# Minibinder mutations against a flavin reductase like domain

The target is a flavin reductase like domain-containing protein from Pseudomonadota.

Target sequence: MNHSIDPRAMRIAFGRFATGVAVVTTLAPDRAPVGLTVNSFSSVSLDPPLVLWGLMQRSALLPVFLESPRFAVNVLAAEQQALSDRFASRADDRFAGVGWEPGGDGMPLLHDALARFECAVEHVFEAGDHLMFLGRVERFEHRDGDPLLFFSSRYAALRPAALAA

Starting binder: MVDIKLVKELMNSKKARGAIIYKNGDIKLVVYLEDPEHLALESEGRKKSFSKEWIEKNEDIFERVLRRFAKDVEEVEVIYED

A model of the two together, with the target as the first chain:
Amino acid sequence: MNHSIDPRAMRIAFGRFATGVAVVTTLAPDRAPVGLTVNSFSSVSLDPPLVLWGLMQRSALLPVFLESPRFAVNVLAAEQQALSDRFASRADDRFAGVGWEPGGDGMPLLHDALARFECAVEHVFEAGDHLMFLGRVERFEHRDGDPLLFFSSRYAALRPAALAA
Amino acid sequence: MVDIKLVKELMNSKKARGAIIYKNGDIKLVVYLEDPEHLALESEGRKKSFSKEWIEKNEDIFERVLRRFAKDVEEVEVIYED
Repeated sequence: MNHSIDPRAMRIAFGRFATGVAVVTTLAPDRAPVGLTVNSFSSVSLDPPLVLWGLMQRSALLPVFLESPRFAVNVLAAEQQALSDRFASRADDRFAGVGWEPGGDGMPLLHDALARFECAVEHVFEAGDHLMFLGRVERFEHRDGDPLLFFSSRYAALRPAALAA
Repeated sequence: MVDIKLVKELMNSKKARGAIIYKNGDIKLVVYLEDPEHLALESEGRKKSFSKEWIEKNEDIFERVLRRFAKDVEEVEVIYED
């Protein structure tokens, strides 16, 4: 069957699944911090503790993430939209002026993230136009706060809790 | 030596199934065919899997990954089917 799927319509349909927003970070071979914004983060397992995210194969960062044995996932809080835009941009130095601190083995951890997961790469595999990265969580932390959300190609926020009637 | 030539030999060989790469007597990397179309790099129980097609289209990137694992290699043992 030759089925013509309209990629634009498919992207719209995918967007009906609201997600959080995260910045995935790692170190280049020269120890320079690297990162990109994703909405493909998923928790996979508690035992062992596993997470998953995907990187487009055409990404300029593919070699860096593919070479690295580790990455961190920085789940963004509602007030961190500017950080999301920063790490989705084509800027040459996405880390200029960005607050971050080194984690284990110097892994870049972004300040004020809602959650941060430091991961070892468990498995990398092809999935169409992406490579998928399955990570084993080695260390994590989280804080209270509202998430930055993504829905239908737009940022969104949680609605304030309704007052009990 | 662990480089793209070794990988191509593994992918095209009817006898070779993989290679074990050692450092200081310890296994550093295992390169092997998962199936007729996929090659795996495995180190310390962690795996990266690539199709032959992907490797052929991305040789420069794949060689960088190999070099990352191979920088301190002391010995390579090729594994053959009987």

All structures and effects on binding are computed estimates, untested by experiment.

## Asp3→Glu, Ser43→Tyr, Ser49→Arg, Glu74→Asp

Carrying these mutations, the binder is predicted to bind about as well as the starting design, which remains the template (the best design so far). On strand 4, Arg49 keeps serine's backbone pairing with target Val124 but trades a hydrogen bond to target His123 for packing. The other mutated positions make no steady target contact.

Nearby, binder Arg46 gains a salt bridge to target Glu122 and Lys47 a backbone hydrogen bond to target His123, while Lys48 loses target Leu66. These changes may offset one another.

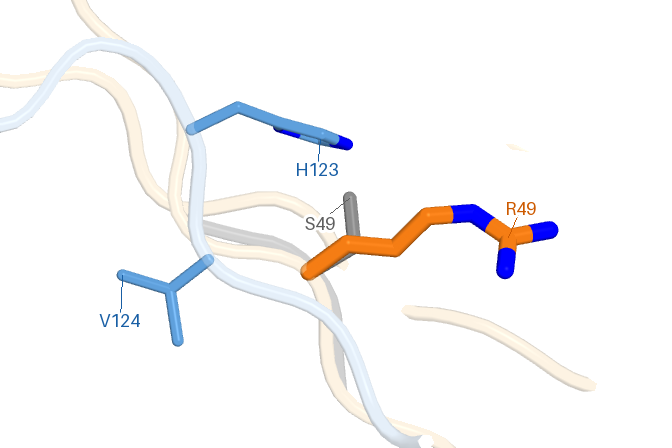
Ser49→Arg beside target His123 and Val124, with the old side chain gray, the new one orange and target residues blue. The close-ups each come from a single predicted structure, whose polar contacts are dashed; the description keeps to bonds found in a majority of the models.

## Arg68→Trp

With Arg68→Trp, the design is predicted to underperform the template. Arg68, on helix 3, hydrogen-bonds to the backbone of target Glu67. A rigid indole may be unable to replace that flexible donor, but the mutant has no reliable bound structure to show this.

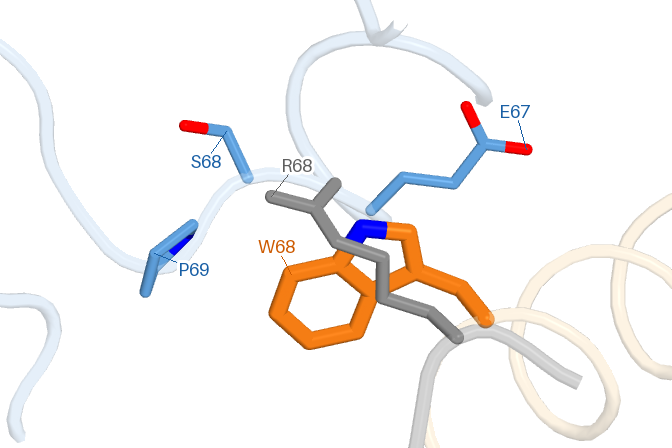
Arg68→Trp with target Glu67, Ser68 and Pro69.

## Ser51→Thr

In the event of Ser51→Thr, affinity will probably decrease. Ser51, on strand 4, hydrogen-bonds to target Glu126 through both backbone and side chain. The mutant cannot be placed with confidence; since threonine keeps the hydroxyl, its extra methyl may be what fits poorly.

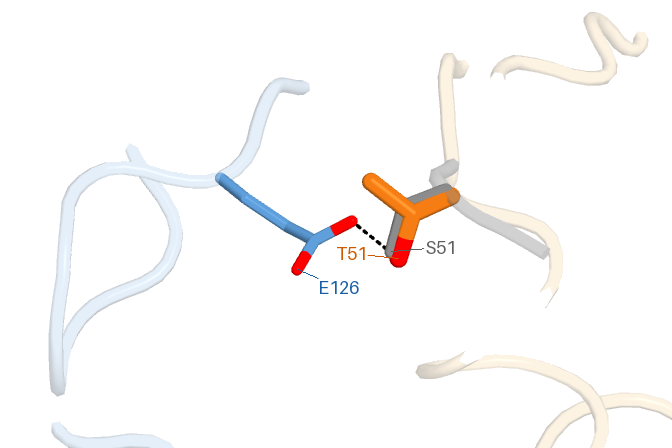
Ser51→Thr with target Glu126.

## Lys48→Tyr

Predicted affinity for Lys48→Tyr is greatly improved. Lys48, on strand 4, lies against target Leu66 and Val124. Tyrosine keeps both and adds target Val121, while binder Arg46 picks up target Pro69. A broad ring plausibly covers this hydrophobic patch better than a thin, charged chain. This design becomes the template.

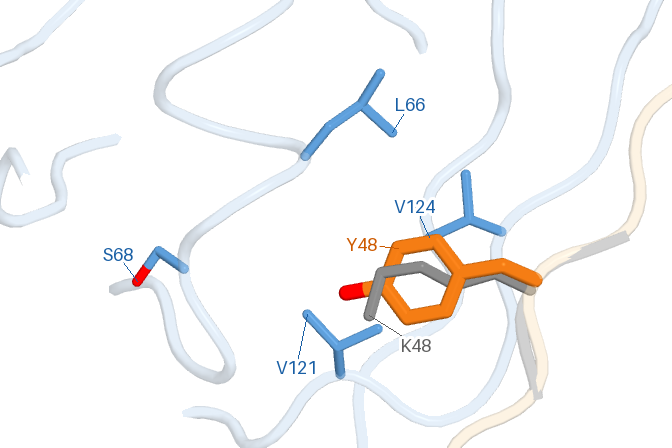
Lys48→Tyr with target Leu66, Ser68, Val121 and Val124.

## Leu33→Lys, Ser49→Thr, Arg67→Lys, Ala70→Gly

Where these mutations are made, modeled affinity climbs, and all four carry forward. Only position 49 steadily touches the target, and threonine repeats serine's hydrogen bonds to target His123 and Val124. Its β-branching may steady the strand, but the contacts do not explain the gain, and no single mutation can be credited.

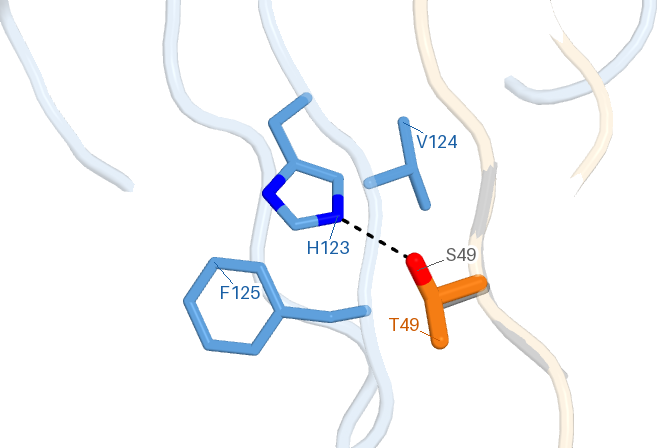
Ser49→Thr with target His123, Val124 and Phe125.

## Ser43→Thr

Carrying Ser43→Thr, the binder forms a stronger predicted interaction than the template. Neither residue at this strand 3 position has a steady target contact, and binder Arg64 stops packing against target Glu67 while keeping their salt bridge. The benefit may be indirect, through threonine's preference for strands. Thr43 joins the template.

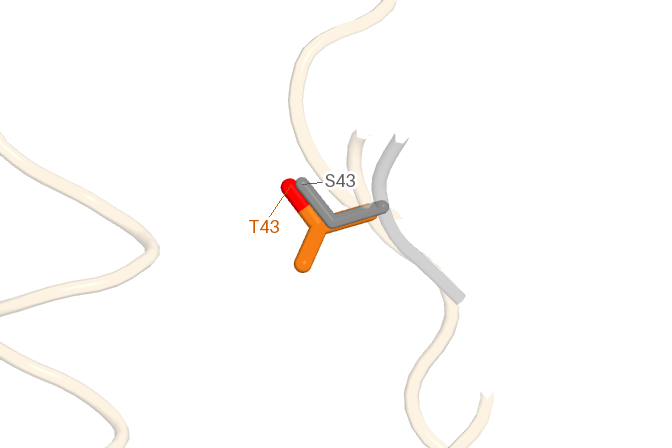
Ser43→Thr, with no target residue close enough to draw.

## Arg46→Tyr, Trp54→Phe, Ile61→Pro, Arg64→Gln

This set is predicted to fall far short of the template, and it yields no trustworthy complex. In the template, Arg46 rests on target Pro69 and Val121. Trp54, on helix 2, hydrogen-bonds to target Gln57 and lies against target Leu66 and Glu126. Ile61 and Arg64 cover target Pro63, and Arg64 pairs with target Glu67.

Phenylalanine lacks the indole's donor, glutamine cannot form a salt bridge, and proline may distort helix 3. Any of the four mutations could contribute.

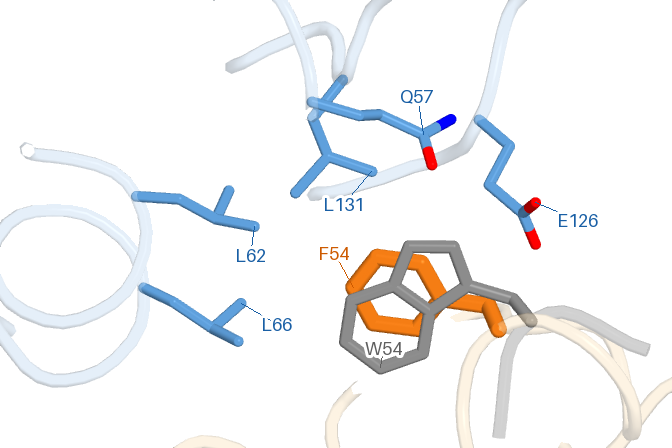
Trp54→Phe with target Gln57, Leu62, Leu66, Glu126 and Leu131.

## Lys47→Arg, Tyr48→Val, Phe50→Leu, Ile61→Gln

With these mutations, affinity will probably drop sharply. Arg47 preserves lysine's backbone pairing with target Glu122 and Val124. Val48 touches target Leu66 and Val124 but misses Val121, and Leu50 meets target Leu131 where phenylalanine met Leu66. Polar Gln61 keeps target Pro63 and adds Leu62, while binder Arg64 loses both its packing on Pro63 and its salt bridge.

New hydrogen bonds from binder Arg46 to the target backbone at Glu67 and Ser68 apparently cannot make up for thinner hydrophobic cover and the lost charge pair.

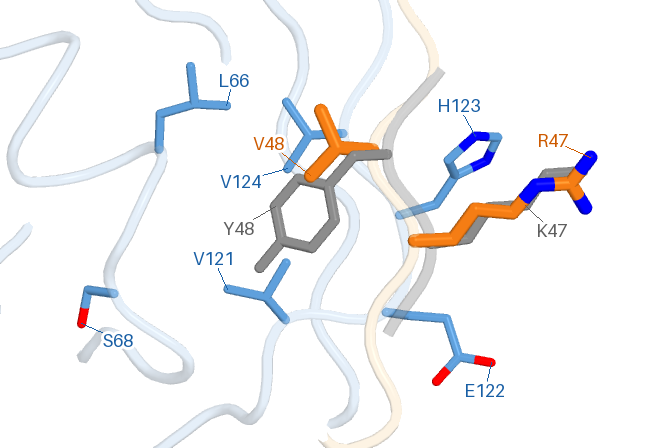
Lys47→Arg and Tyr48→Val with target Leu66, Ser68 and Val121 through Val124.

## Lys28→Ile

Predicted affinity for Lys28→Ile is essentially unaltered, so the template keeps lysine. Neither side chain on strand 2 engages the target, and new packing between binder Arg68 and target Glu67 brings no evident benefit.

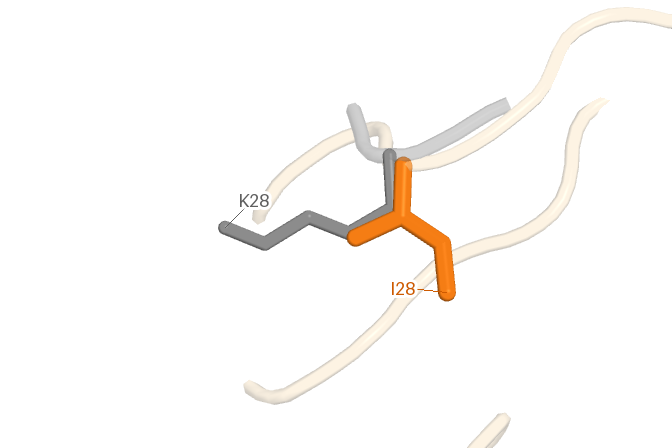
Lys28→Ile, with no target residue within drawing range.

## Gly45→His, Lys47→His, Tyr48→Phe, Thr49→Gln

Where these mutations are combined, computed affinity falls steeply, and the binding mode becomes uncertain. In the template, loop residue Gly45 grazes target Val121 and Glu122, while Lys47 and Thr49 pair with the target strand on either side of Tyr48. A crowded turn, a disturbed strand or the loss of hydroxyls could be responsible; this round cannot separate them.

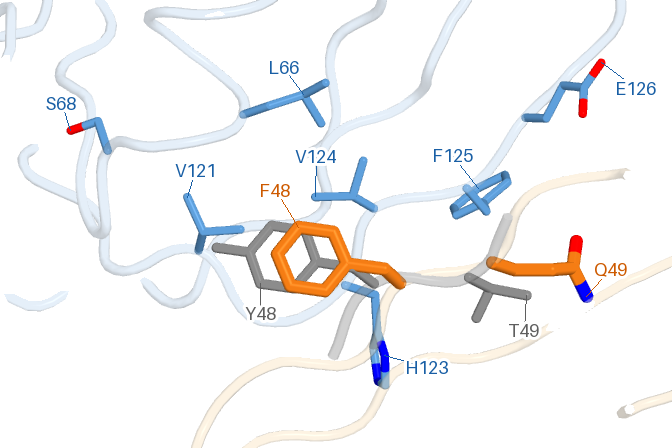
Tyr48→Phe and Thr49→Gln with target Leu66, Ser68, Val121 and His123 through Glu126.

## Glu56→Leu

Carrying Glu56→Leu, the binder roughly matches the template in predicted strength, and the mutation is not kept. Charged or hydrophobic, this helix 2 position makes no lasting target contact.

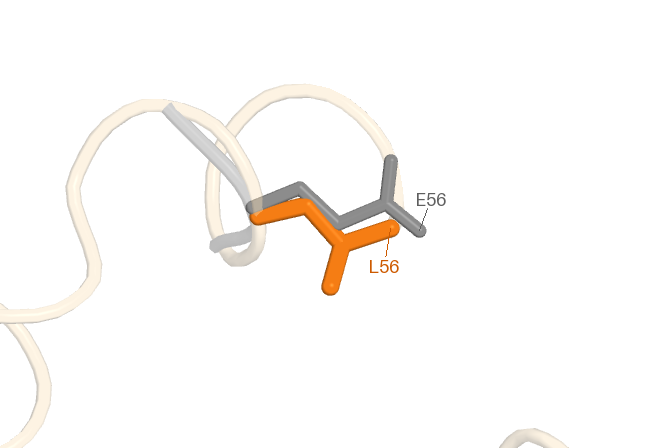
Glu56→Leu, with no target residue near enough to show.

## Phe69→Gln

With Phe69→Gln, the design is expected to underperform the template. Binder Phe69, on helix 3, only brushes target Leu66. Glutamine has no steady contact, and binder Tyr48 loses target Val121. The phenylalanine may therefore help by holding interface side chains in position.

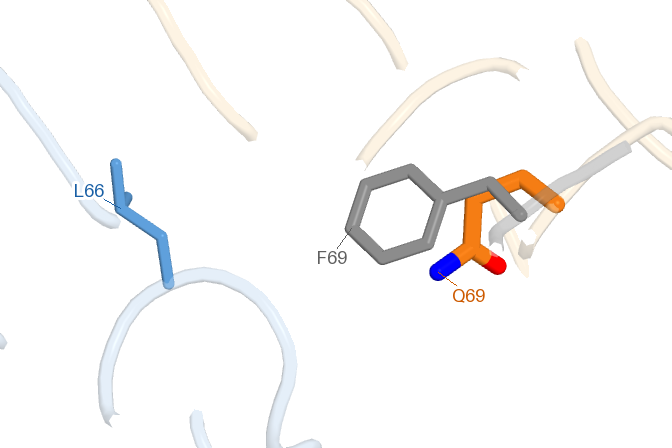
Phe69→Gln with target Leu66.

## Tyr22→Lys

In the event of Tyr22→Lys, affinity will probably stay put. Neither residue on strand 1 has a persistent partner on the target, and the template is unchanged.

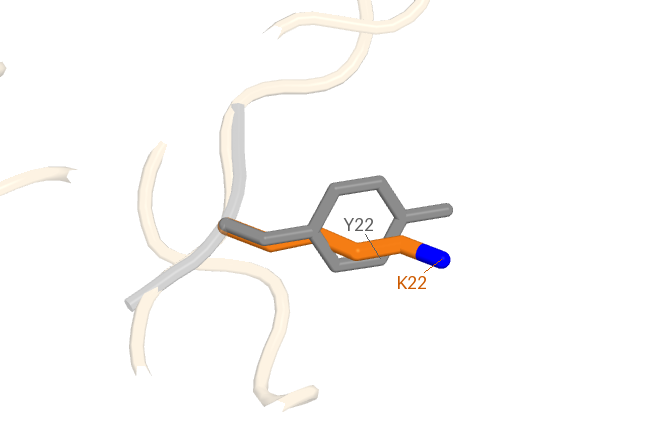
Tyr22→Lys, with no target residue close enough to appear.

## Ile4→Met, Lys28→Ile, Arg46→His, Val73→Ala

Predicted affinity for this set is improved, and it becomes the template. His46, on strand 4, retains arginine's packing against target Pro69 and Val121 and adds a hydrogen bond to the Val121 backbone. Binder Thr49 gains packing on target His123, as do Arg64 and Arg68 on target Glu67.

The other mutated positions lack steady contacts, and Lys28→Ile alone is about neutral. The compact imidazole is thus a plausible contributor, though this round does not isolate it.

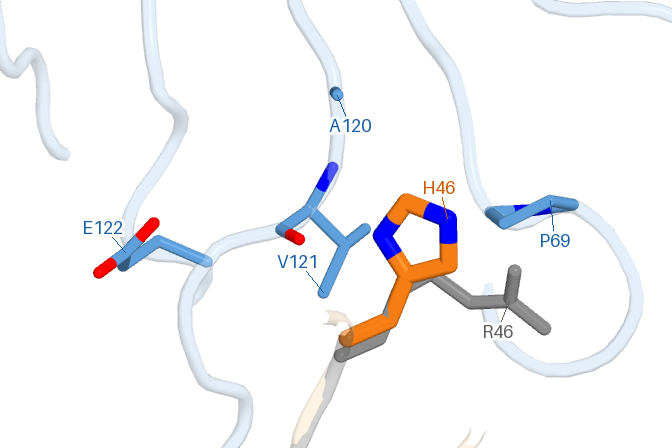
Arg46→His with target Pro69, Ala120, Val121 and Glu122.

## Thr49→Met, Ser51→Arg, Ile61→Tyr, Val65→Ile

Where these mutations are made, expected affinity plunges, and no dependable complex emerges. The set removes the hydroxyls that bond to target His123 and Glu126, and enlarges the helix 3 side chains facing target Pro63 and Leu66. Both lost hydrogen bonds and crowding are possible causes.

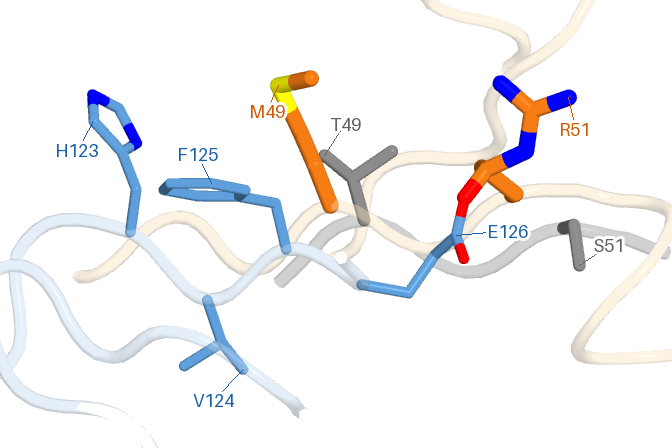
Thr49→Met and Ser51→Arg with target His123 through Glu126.

## His46→Tyr, Tyr48→His, Ile61→Phe, Arg68→Trp

Carrying these mutations, the binder has a far weaker predicted interaction than the template and cannot be reliably positioned. Tyrosine may not reproduce His46's bond to target Val121, and His48 offers a smaller, more polar ring to the hydrophobic patch. Phe61 adds bulk where isoleucine meets target Pro63, and Trp68 replaces an arginine resting on target Glu67. Arg68→Trp is unfavorable alone in an earlier round, but its share here is unknown.

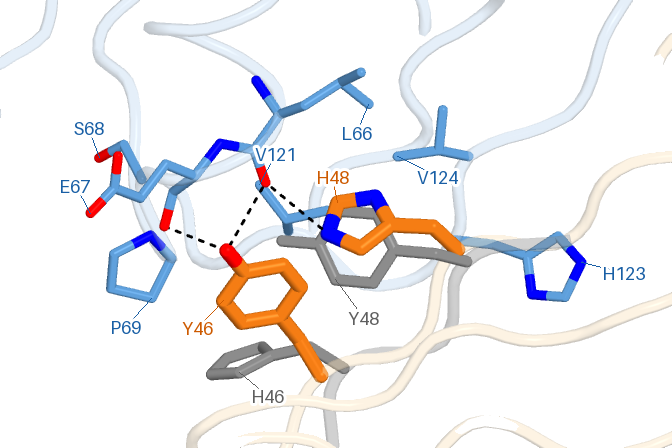
His46→Tyr and Tyr48→His with target Leu66 through Pro69, Val121, His123 and Val124.

## The retained mutations and what the target favors

The best design carries Ile4→Met, Lys28→Ile, Leu33→Lys, Ser43→Thr, Arg46→His, Lys48→Tyr, Ser49→Thr, Arg67→Lys, Ala70→Gly and Val73→Ala. It is predicted to bind far better than the start, with a confidently modeled interface.

Final binder: MVDMKLVKELMNSKKARGAIIYKNGDIILVVYKEDPEHLALETEGHKYTFSKEWIEKNEDIFERVLKRFGKDAEEVEVIYED

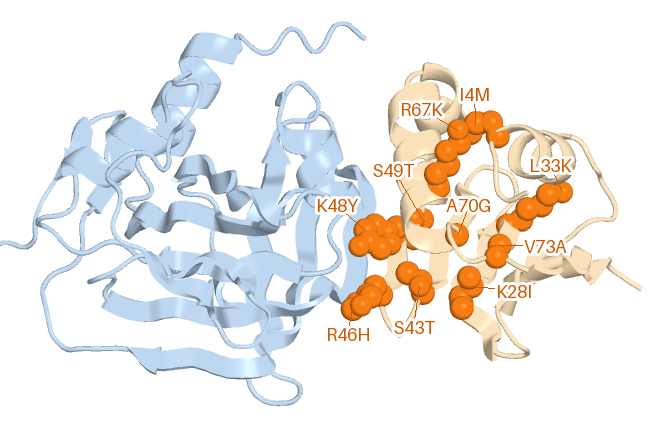
The final complex, with the target pale blue, the binder pale orange and side chains that differ from the start as orange spheres.

The predictions favor a binder strand that pairs through positions 47 and 49 with the backbone of target Glu122 and Val124. Tyrosine at 48, covering target Leu66, Val121 and Val124, gives the clearest single gain. Around it, the favored design has compact polar side chains: histidine at 46 for the target's Val121 backbone, threonine or serine at 49 for its His123, and serine at 51 for its Glu126. Threonine at 43 appears to help indirectly.

On the helices, the predictions favor keeping Trp54 for target Gln57 and Leu66, aliphatic residues at 61 and 65 for target Pro63 and Leu66, and arginines at 64 and 68 for target Glu67. They also favor Phe69, which ends up against target Pro69.

They argue against Thr51, Trp68 and Gln69 individually. Every set that replaces several interface residues at once also fares far worse, so the preferences at binder positions 54, 61, 64 and 65 rest on combined mutations and are less certain.